Engineer: The target is an acylphosphatase from Bacteroidota: MDRTVKIQITGKVQGVWFRASAKDEALTLGLKGKVWNNPDQSVGAIAQGPVDKISVFIEWCKNGPPLAKVENVLEVDIEENVHFTSFEISRSE

The starting binder is a nanobody: QLQLVESGGGLVQAGGSMRLSCAASRNIDLYYMGWHRQAPGKQRELVAKISDGSTSYADSVKGRFTISRDNTKNTVYLQMNSLKVEDTAVYYCAAMPYRGYEDYWGQGTQVTVSS

Backbone model:
Amino acid sequence: MDRTVKIQITGKVQGVWFRASAKDEALTLGLKGKVWNNPDQSVGAIAQGPVDKISVFIEWCKNGPPLAKVENVLEVDIEENVHFTSFEISRSE
Amino acid sequence: QLQLVESGGGLVQAGGSMRLSCAASRNIDLYYMGWHRQAPGKQRELVAKISDGSTSYADSVKGRFTISRDNTKNTVYLQMNSLKVEDTAVYYCAAMPYRGYEDYWGQGTQVTVSS
Repeated sequence: MDRTVKIQITGKVQGVWFRASAKDEALTLGLKGKVWNNPDQSVGAIAQGPVDKISVFIEWCKNGPPLAKVENVLEVDIEENVHFTSFEISRSE
Repeated sequence: QLQLVESGGGLVQAGGSMRLSCAASRNIDLYYMGWHRQAPGKQRELVAKISDGSTSYADSVKGRFTISRDNTKNTVYLQMNSLKVEDTAVYYCAAMPYRGYEDYWGQGTQVTVSS
């Protein structure tokens, strides 16, 4: 069954192509949603899809791409009425 | 809009060296520039980045690869020494603006390291 989760990733996570790598991972997993840089230097994401694929994606986020230093990954379920058709890098949440 | 074109890839024996070039269509001063690679069946991974004032490398290439840039030619280089078979991949040049959200990518150049 599908979940929609909002994710916040903190650490040294901007300037390392985290967003591009997250998009690649999400697309490989068949997830929809978006990823963006926050002004506080964190990376935000919304991921939508099967529960087991969401879990794989969140585990990936705990490490991120090479050169990322992930300190924390926070996830919360959200009730999102937006229907995503792909997974894209976004300007903002 | 920024266009990136890689060159310099090809076949090389393990232990050898190769230099990749990435020509940008305009000034790159306000961009992080990086090299990524994608081996068959694997996710694309960042191996080196350069910004104004610093360079960083993935552990798998540290000490063997050197990223550099020539802003007068709008070109970024990747010098690859002591190449290993596991360095075989398509190598992509990437640019990410310091401000803004859209990444720019080249089409990639194949590097094949034979034993």

How does it sit on the target?

Analyst: Every structure and binding outcome here is computed rather than measured. Numbering is sequential along each chain, with no antibody scheme.

The nanobody surrounds target Trp17 with its own Tyr32, His36, Leu46, Ala94, Met96 and Trp105. Its Leu46, Lys49 and Ser56 rest against target Leu67, and Lys49 hydrogen-bonds to the backbone of target Gly15. In CDR3, Tyr101 lies along target Ser90 and Arg91, while framework Arg44 forms a salt bridge with target Asp24.

Engineer: Before I put G34V/D103Y on the order sheet, does it hurt binding?

Analyst: Yes, predicted binding suffers. Binder Gly34 in CDR1 and Asp103 in CDR3 both graze target Trp17, and the variant has no reliable pose. Crowding is plausible, but neither replacement can be singled out.

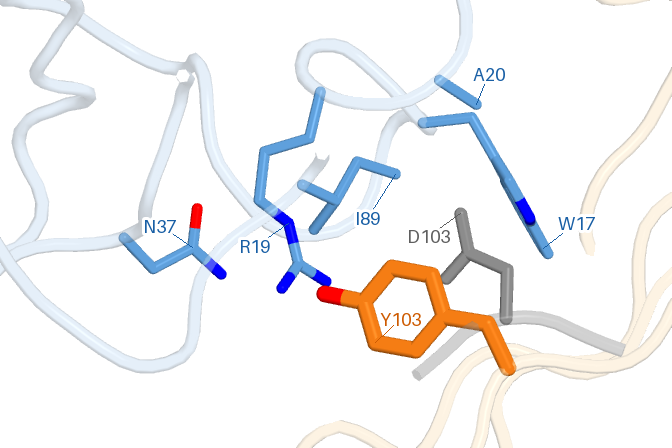
D103Y laid onto the earlier pose, with the old side chain gray, the new one orange, and target residues including Trp17 and Arg19 blue. The close-ups each come from a single predicted structure, whose polar contacts are dashed; the discussion ignores those that don't recur across predictions.

Engineer: How would you characterise the impact of S56D/D103E on the bound state?

Analyst: The modelled bound state is stabilised, making this the best design so far. In CDR2, Asp56 meets target Leu67 as serine did. Glu103 forms a salt bridge with target Arg19, which aspartate only brushed. The extra reach may help, though the gain belongs to the pair.

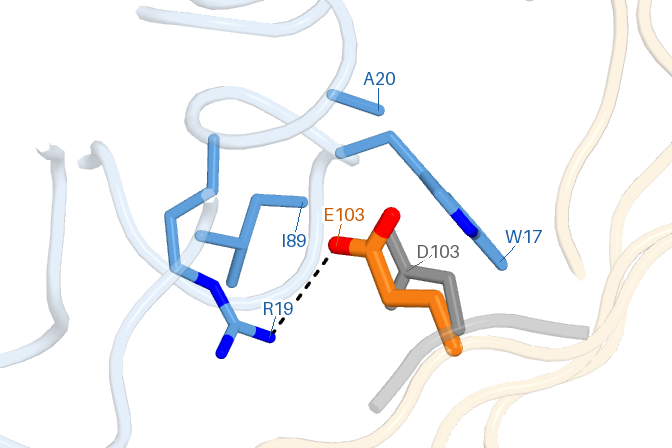
D103E beside target Trp17, Arg19, Ala20 and Ile89.

Engineer: Tell me whether G34L/E103Q gains or loses affinity.

Analyst: It loses a great deal of predicted affinity, and cannot be placed with confidence. Glutamine removes the charge that paired with target Arg19, while leucine adds bulk near target Trp17. Either could be responsible.

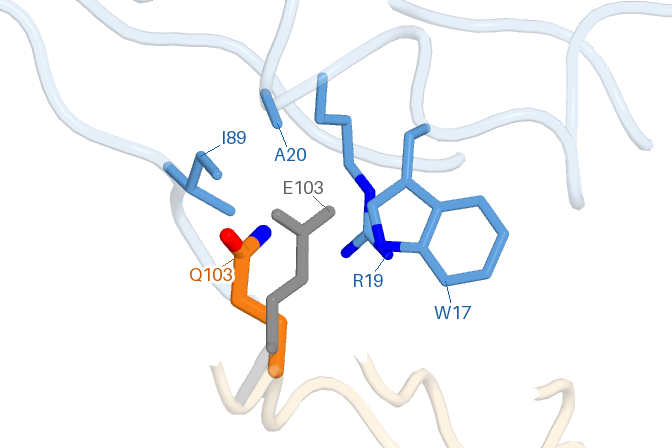
E103Q laid onto the earlier pose, near target Trp17 and Arg19.

Engineer: Which direction does binding move with G34F/D56M?

Analyst: Sharply downward in the prediction, with no dependable pose. A large ring replaces the glycine near target Trp17, and methionine replaces the aspartate against target Leu67. This variant cannot separate their effects.

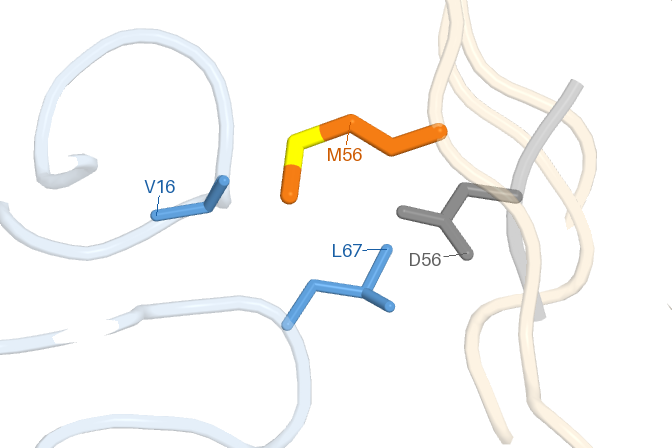
D56M with target Val16 and Leu67.

Engineer: Does D56M alone hurt binding?

Analyst: Yes, predicted binding suffers badly, even with binder Gly34 intact. Methionine might seem a natural partner for target Leu67, yet no convincing pose remains. Aspartate's contact with that leucine does not explain the preference.

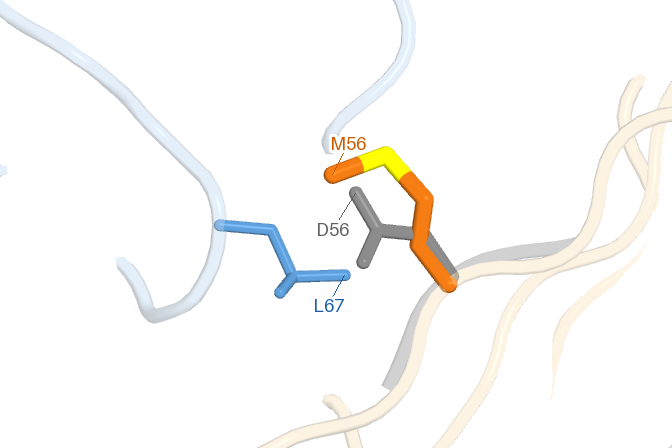
D56M next to target Leu67.

Engineer: What does Y101L do to the bound state?

Analyst: It is strongly destabilised in the model. Binder Tyr101 makes a backbone hydrogen bond to target Arg19 and covers target Ser90 and Arg91. With leucine the placement becomes uncertain, suggesting that this surface needs a broad, flat ring.

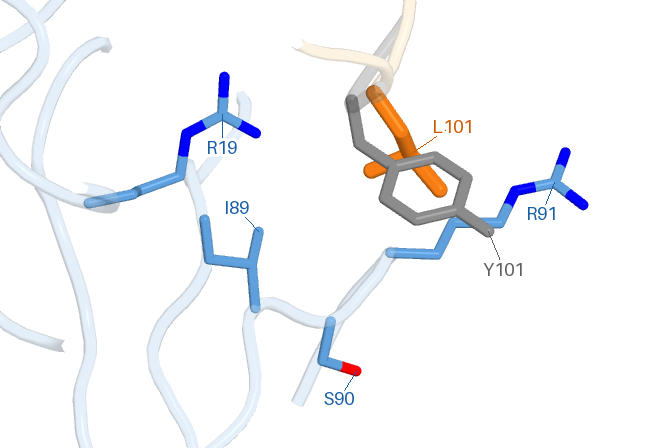
Y101L with target Arg19, Ile89, Ser90 and Arg91.

Engineer: Does the M96R variant gain or lose affinity?

Analyst: It is predicted to lose heavily. Met96 in CDR3 fits against target Gly15 and Trp17, whereas arginine yields no settled pose. A positive charge so near target Arg19 is probably unwelcome.

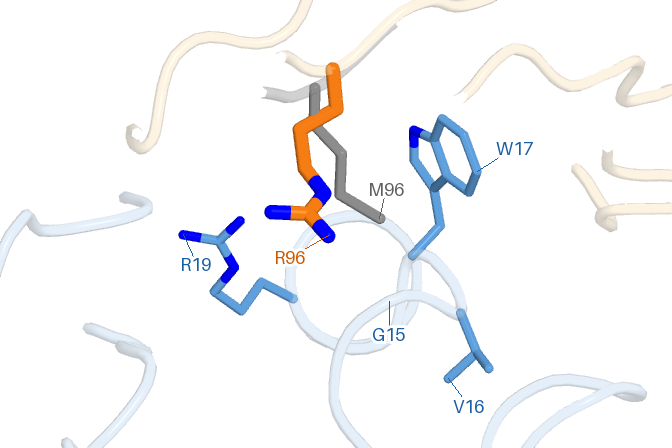
M96R beside target Gly15, Val16, Trp17 and Arg19.

Engineer: Which way does binding go with M96V?

Analyst: Far downward, as computed, again without a trustworthy pose. Valine is hydrophobic but short and branched near the backbone, so it may fail to reach target Gly15 and Trp17 as methionine does.

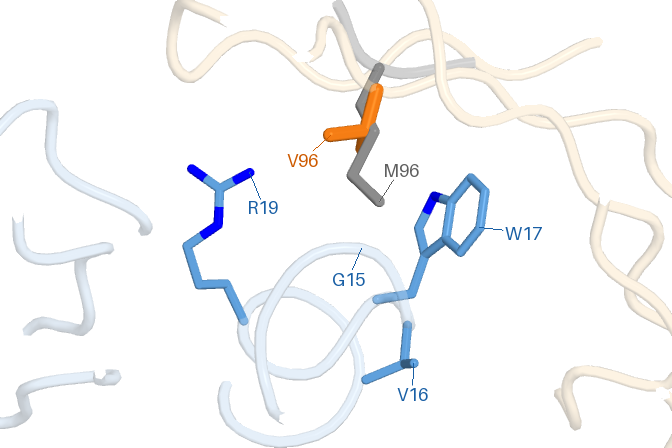
M96V beside target Gly15, Val16, Trp17 and Arg19.

Engineer: Before I order E103F, does it hurt binding?

Analyst: Yes, expected binding suffers greatly, and the pose is unresolved. Phenylalanine cannot reproduce glutamate's salt bridge with target Arg19, and its ring apparently finds nothing to compensate.

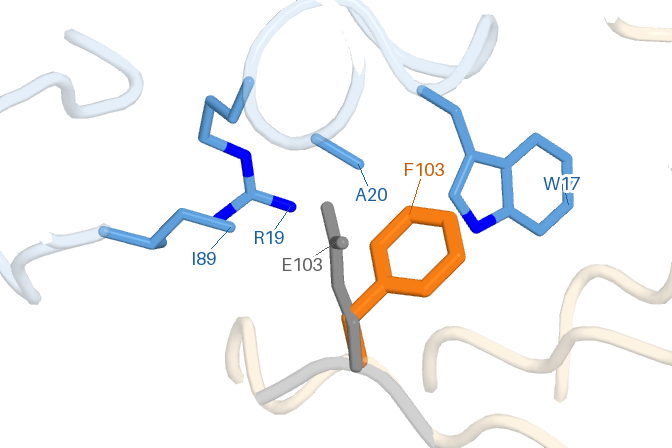
E103F laid onto the earlier pose, near target Trp17, Arg19 and Ile89.

Engineer: How would you characterise the impact of Y101W?

Analyst: The modelled bound state is stabilised, and Y101W joins S56D/D103E in the best design so far. Tryptophan keeps the backbone hydrogen bond to target Arg19 and the contacts with target Ser90 and Arg91, and extends to target Ile89. Binder Glu103 also now nestles against that arginine. The larger ring probably covers this patch more fully.

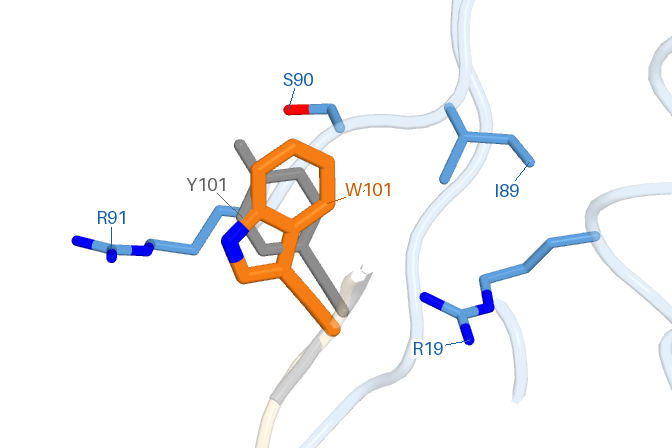
Y101W with target Arg19, Ile89, Ser90 and Arg91.

Engineer: Tell me whether D56S/E103D gains or loses affinity.

Analyst: It loses predicted affinity. In the best design so far, binder Asp56 shows a salt bridge with target Lys12. Serine gives that up while still touching target Leu67. Binder Asp103 keeps the bridge to target Arg19 but lacks glutamate's packing against it. Either loss may contribute.

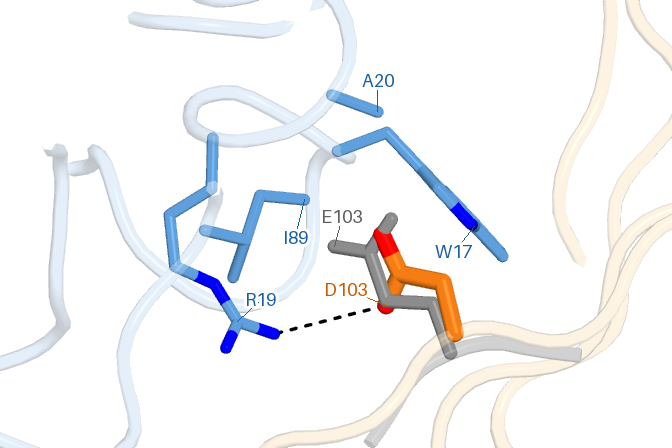
E103D beside target Trp17, Arg19, Ala20 and Ile89.

Engineer: Which direction does binding move with A58Y?

Analyst: Steeply downward in the prediction. Ala58 in CDR2 only skims target Pro66 and Leu67. Tyrosine presses against the proline, while binder Asp56 loses its bridge to target Lys12. The bulk may shift CDR2 unfavorably, so an added contact need not be a benefit.

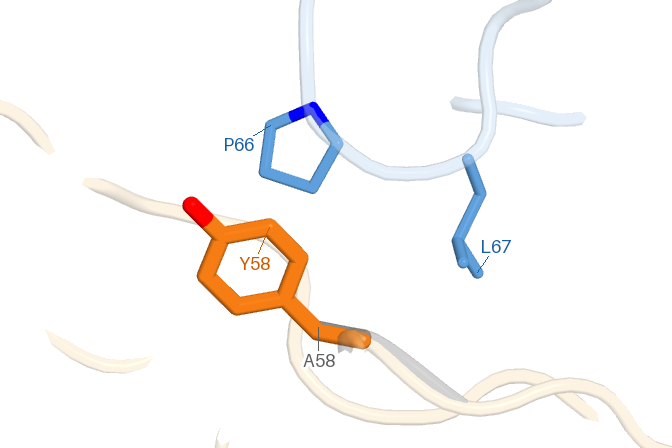
A58Y next to target Pro66 and Leu67.

Engineer: Would W101E hurt binding?

Analyst: Yes, predicted binding suffers severely, with no credible pose. Although target Arg19 and Arg91 are nearby, a negative charge apparently cannot substitute for a ring spread across target Ile89, Ser90 and Arg91.

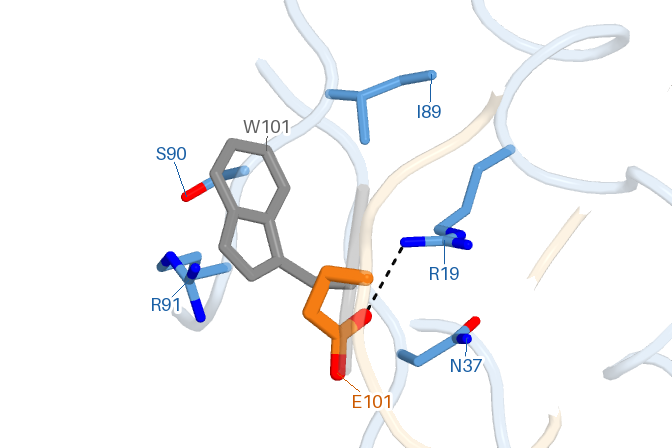
W101E among target Arg19, Asn37, Ile89, Ser90 and Arg91.

Engineer: How does M96E affect the bound state?

Analyst: It is stabilised in the model, and M96E is carried into the best design so far. Glutamate retains methionine's packing against target Gly15 and Trp17, adds hydrogen bonds to the backbone of target Gly15, Val16 and Trp17, and forms a salt bridge with target Arg19. Backbone NH groups beside an arginine make a natural site for an anion, which would fit the losses with arginine and valine here.

Elsewhere, binder Lys49 gains contact with target Val16. The improvement comes despite losing binder Gln43's hydrogen bond to target Glu25 and binder Asp56's bridge to target Lys12.

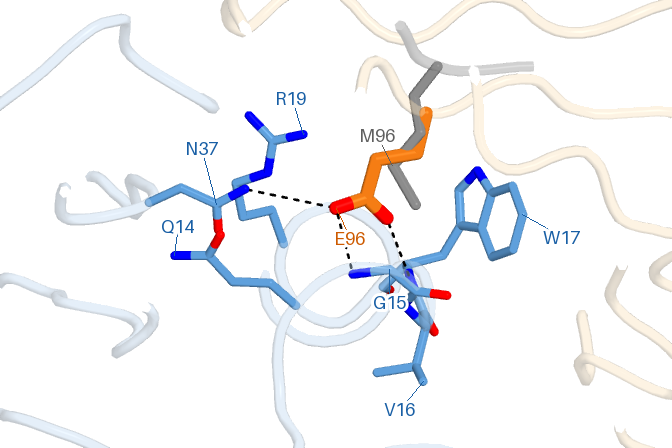
M96E with target Gln14, Gly15, Val16, Trp17 and Arg19.

Engineer: Does the D56F variant gain or lose affinity?

Analyst: It loses much of its computed affinity and has no reliable placement. Aspartate's only steady contact is now with target Leu67, which leaves the loss unexplained. As with methionine, a larger hydrophobic side chain seems unsuitable here.

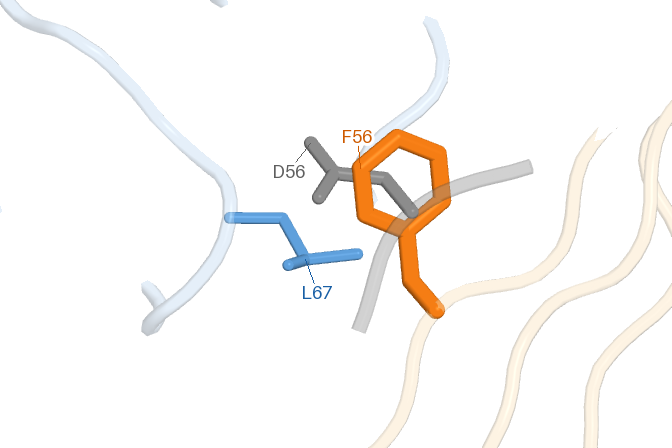
D56F next to target Leu67.

Engineer: Where does binding move with L30N?

Analyst: Nowhere much; predicted binding stays about flat. Neither leucine nor asparagine at this CDR1 position makes lasting contact with the target, which probably explains the indifference. Leu30 stays.

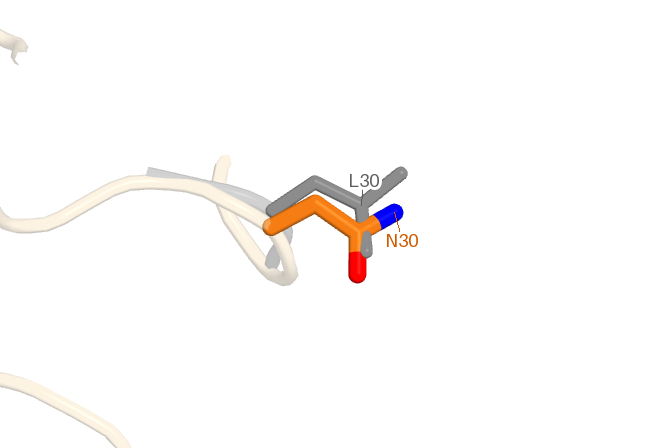
L30N, with no target residue close enough to be drawn.

Engineer: Before Y98I goes on the order sheet, does it hurt binding?

Analyst: No, it is predicted to be essentially neutral. Although the position is in CDR3, neither side chain consistently touches the target. The replacement is not carried forward.

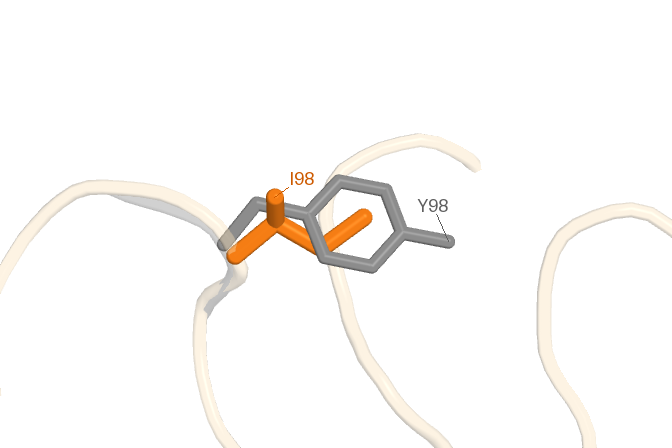
Y98I, with no target residue near enough to show.

Engineer: How would you characterise the impact of Y57L/A95L?

Analyst: The modelled bound state is greatly destabilised, leaving no clear pose. Binder Tyr57 lightly touches target Leu67, and binder Ala95 does the same to target Trp17. They may support neighboring interface residues, but such faint contacts do not reveal which replacement matters.

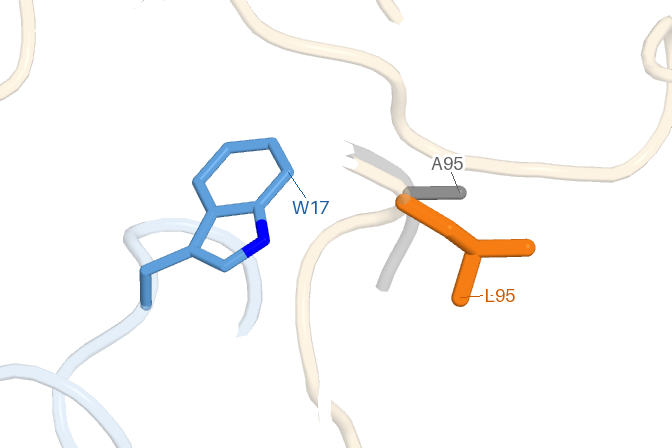
A95L laid onto the earlier pose, beside target Trp17.

Engineer: Tell me whether A95S/E103P gains or loses affinity.

Analyst: Expected affinity falls a long way, and the pose is uncertain. Proline removes the salt bridge with target Arg19 and may distort CDR3, while serine adds a hydroxyl near target Trp17. Their separate effects are unknown.

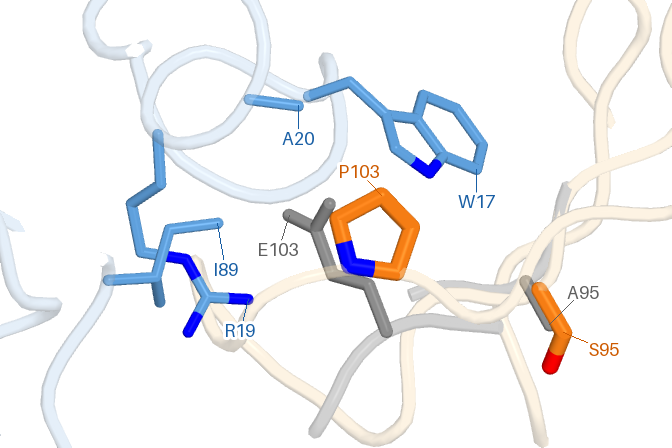
A95S/E103P laid onto the earlier pose, with target Trp17, Arg19, Ala20 and Ile89.

Engineer: Which design comes out best overall?

Analyst: The one carrying S56D/M96E/Y101W/D103E. Its predicted binding is far better than the starting design's, and its interface is modelled with confidence.

Its sequence is: QLQLVESGGGLVQAGGSMRLSCAASRNIDLYYMGWHRQAPGKQRELVAKISDGSTDYADSVKGRFTISRDNTKNTVYLQMNSLKVEDTAVYYCAAEPYRGWEEYWGQGTQVTVSS

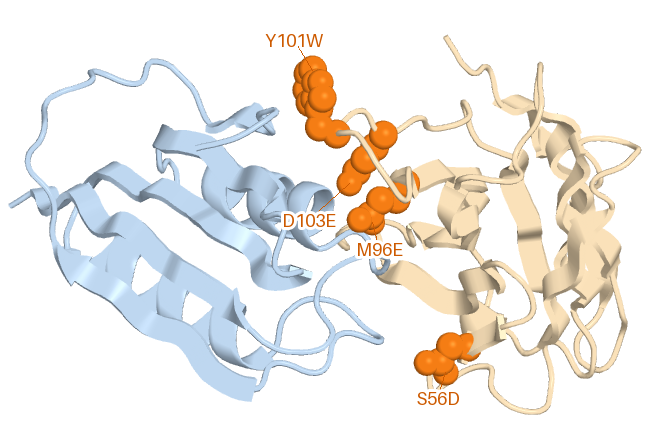
The whole final complex, with the target pale blue, the binder pale orange and the side chains that differ from the start as orange spheres.

Engineer: What does this target want from a binder?

Analyst: The predictions favor a snug enclosure for target Trp17, with acidic side chains around neighboring Arg19. Binder Tyr32, His36, Leu46, Ala94 and Trp105 line the enclosure, while Lys49 holds the backbone of target Gly15 and Arg44 pairs with target Asp24. None of these is varied, so their importance is inferred from contacts alone.

The clearest single gains are glutamate at binder position 96, meeting both the target's loop backbone and its Arg19, and tryptophan at 101, covering target Ile89 through Arg91. Glutamate at binder position 103, also bridging to target Arg19, and aspartate at 56, against target Leu67, are favored as a pair.

On the binder, the predictions argue against arginine or valine at 96, leucine or glutamate at 101, phenylalanine at 103, large hydrophobic residues at 56 and tyrosine at 58. Keeping Gly34, Tyr57 and Ala95 is prudent, although that evidence comes only from paired replacements.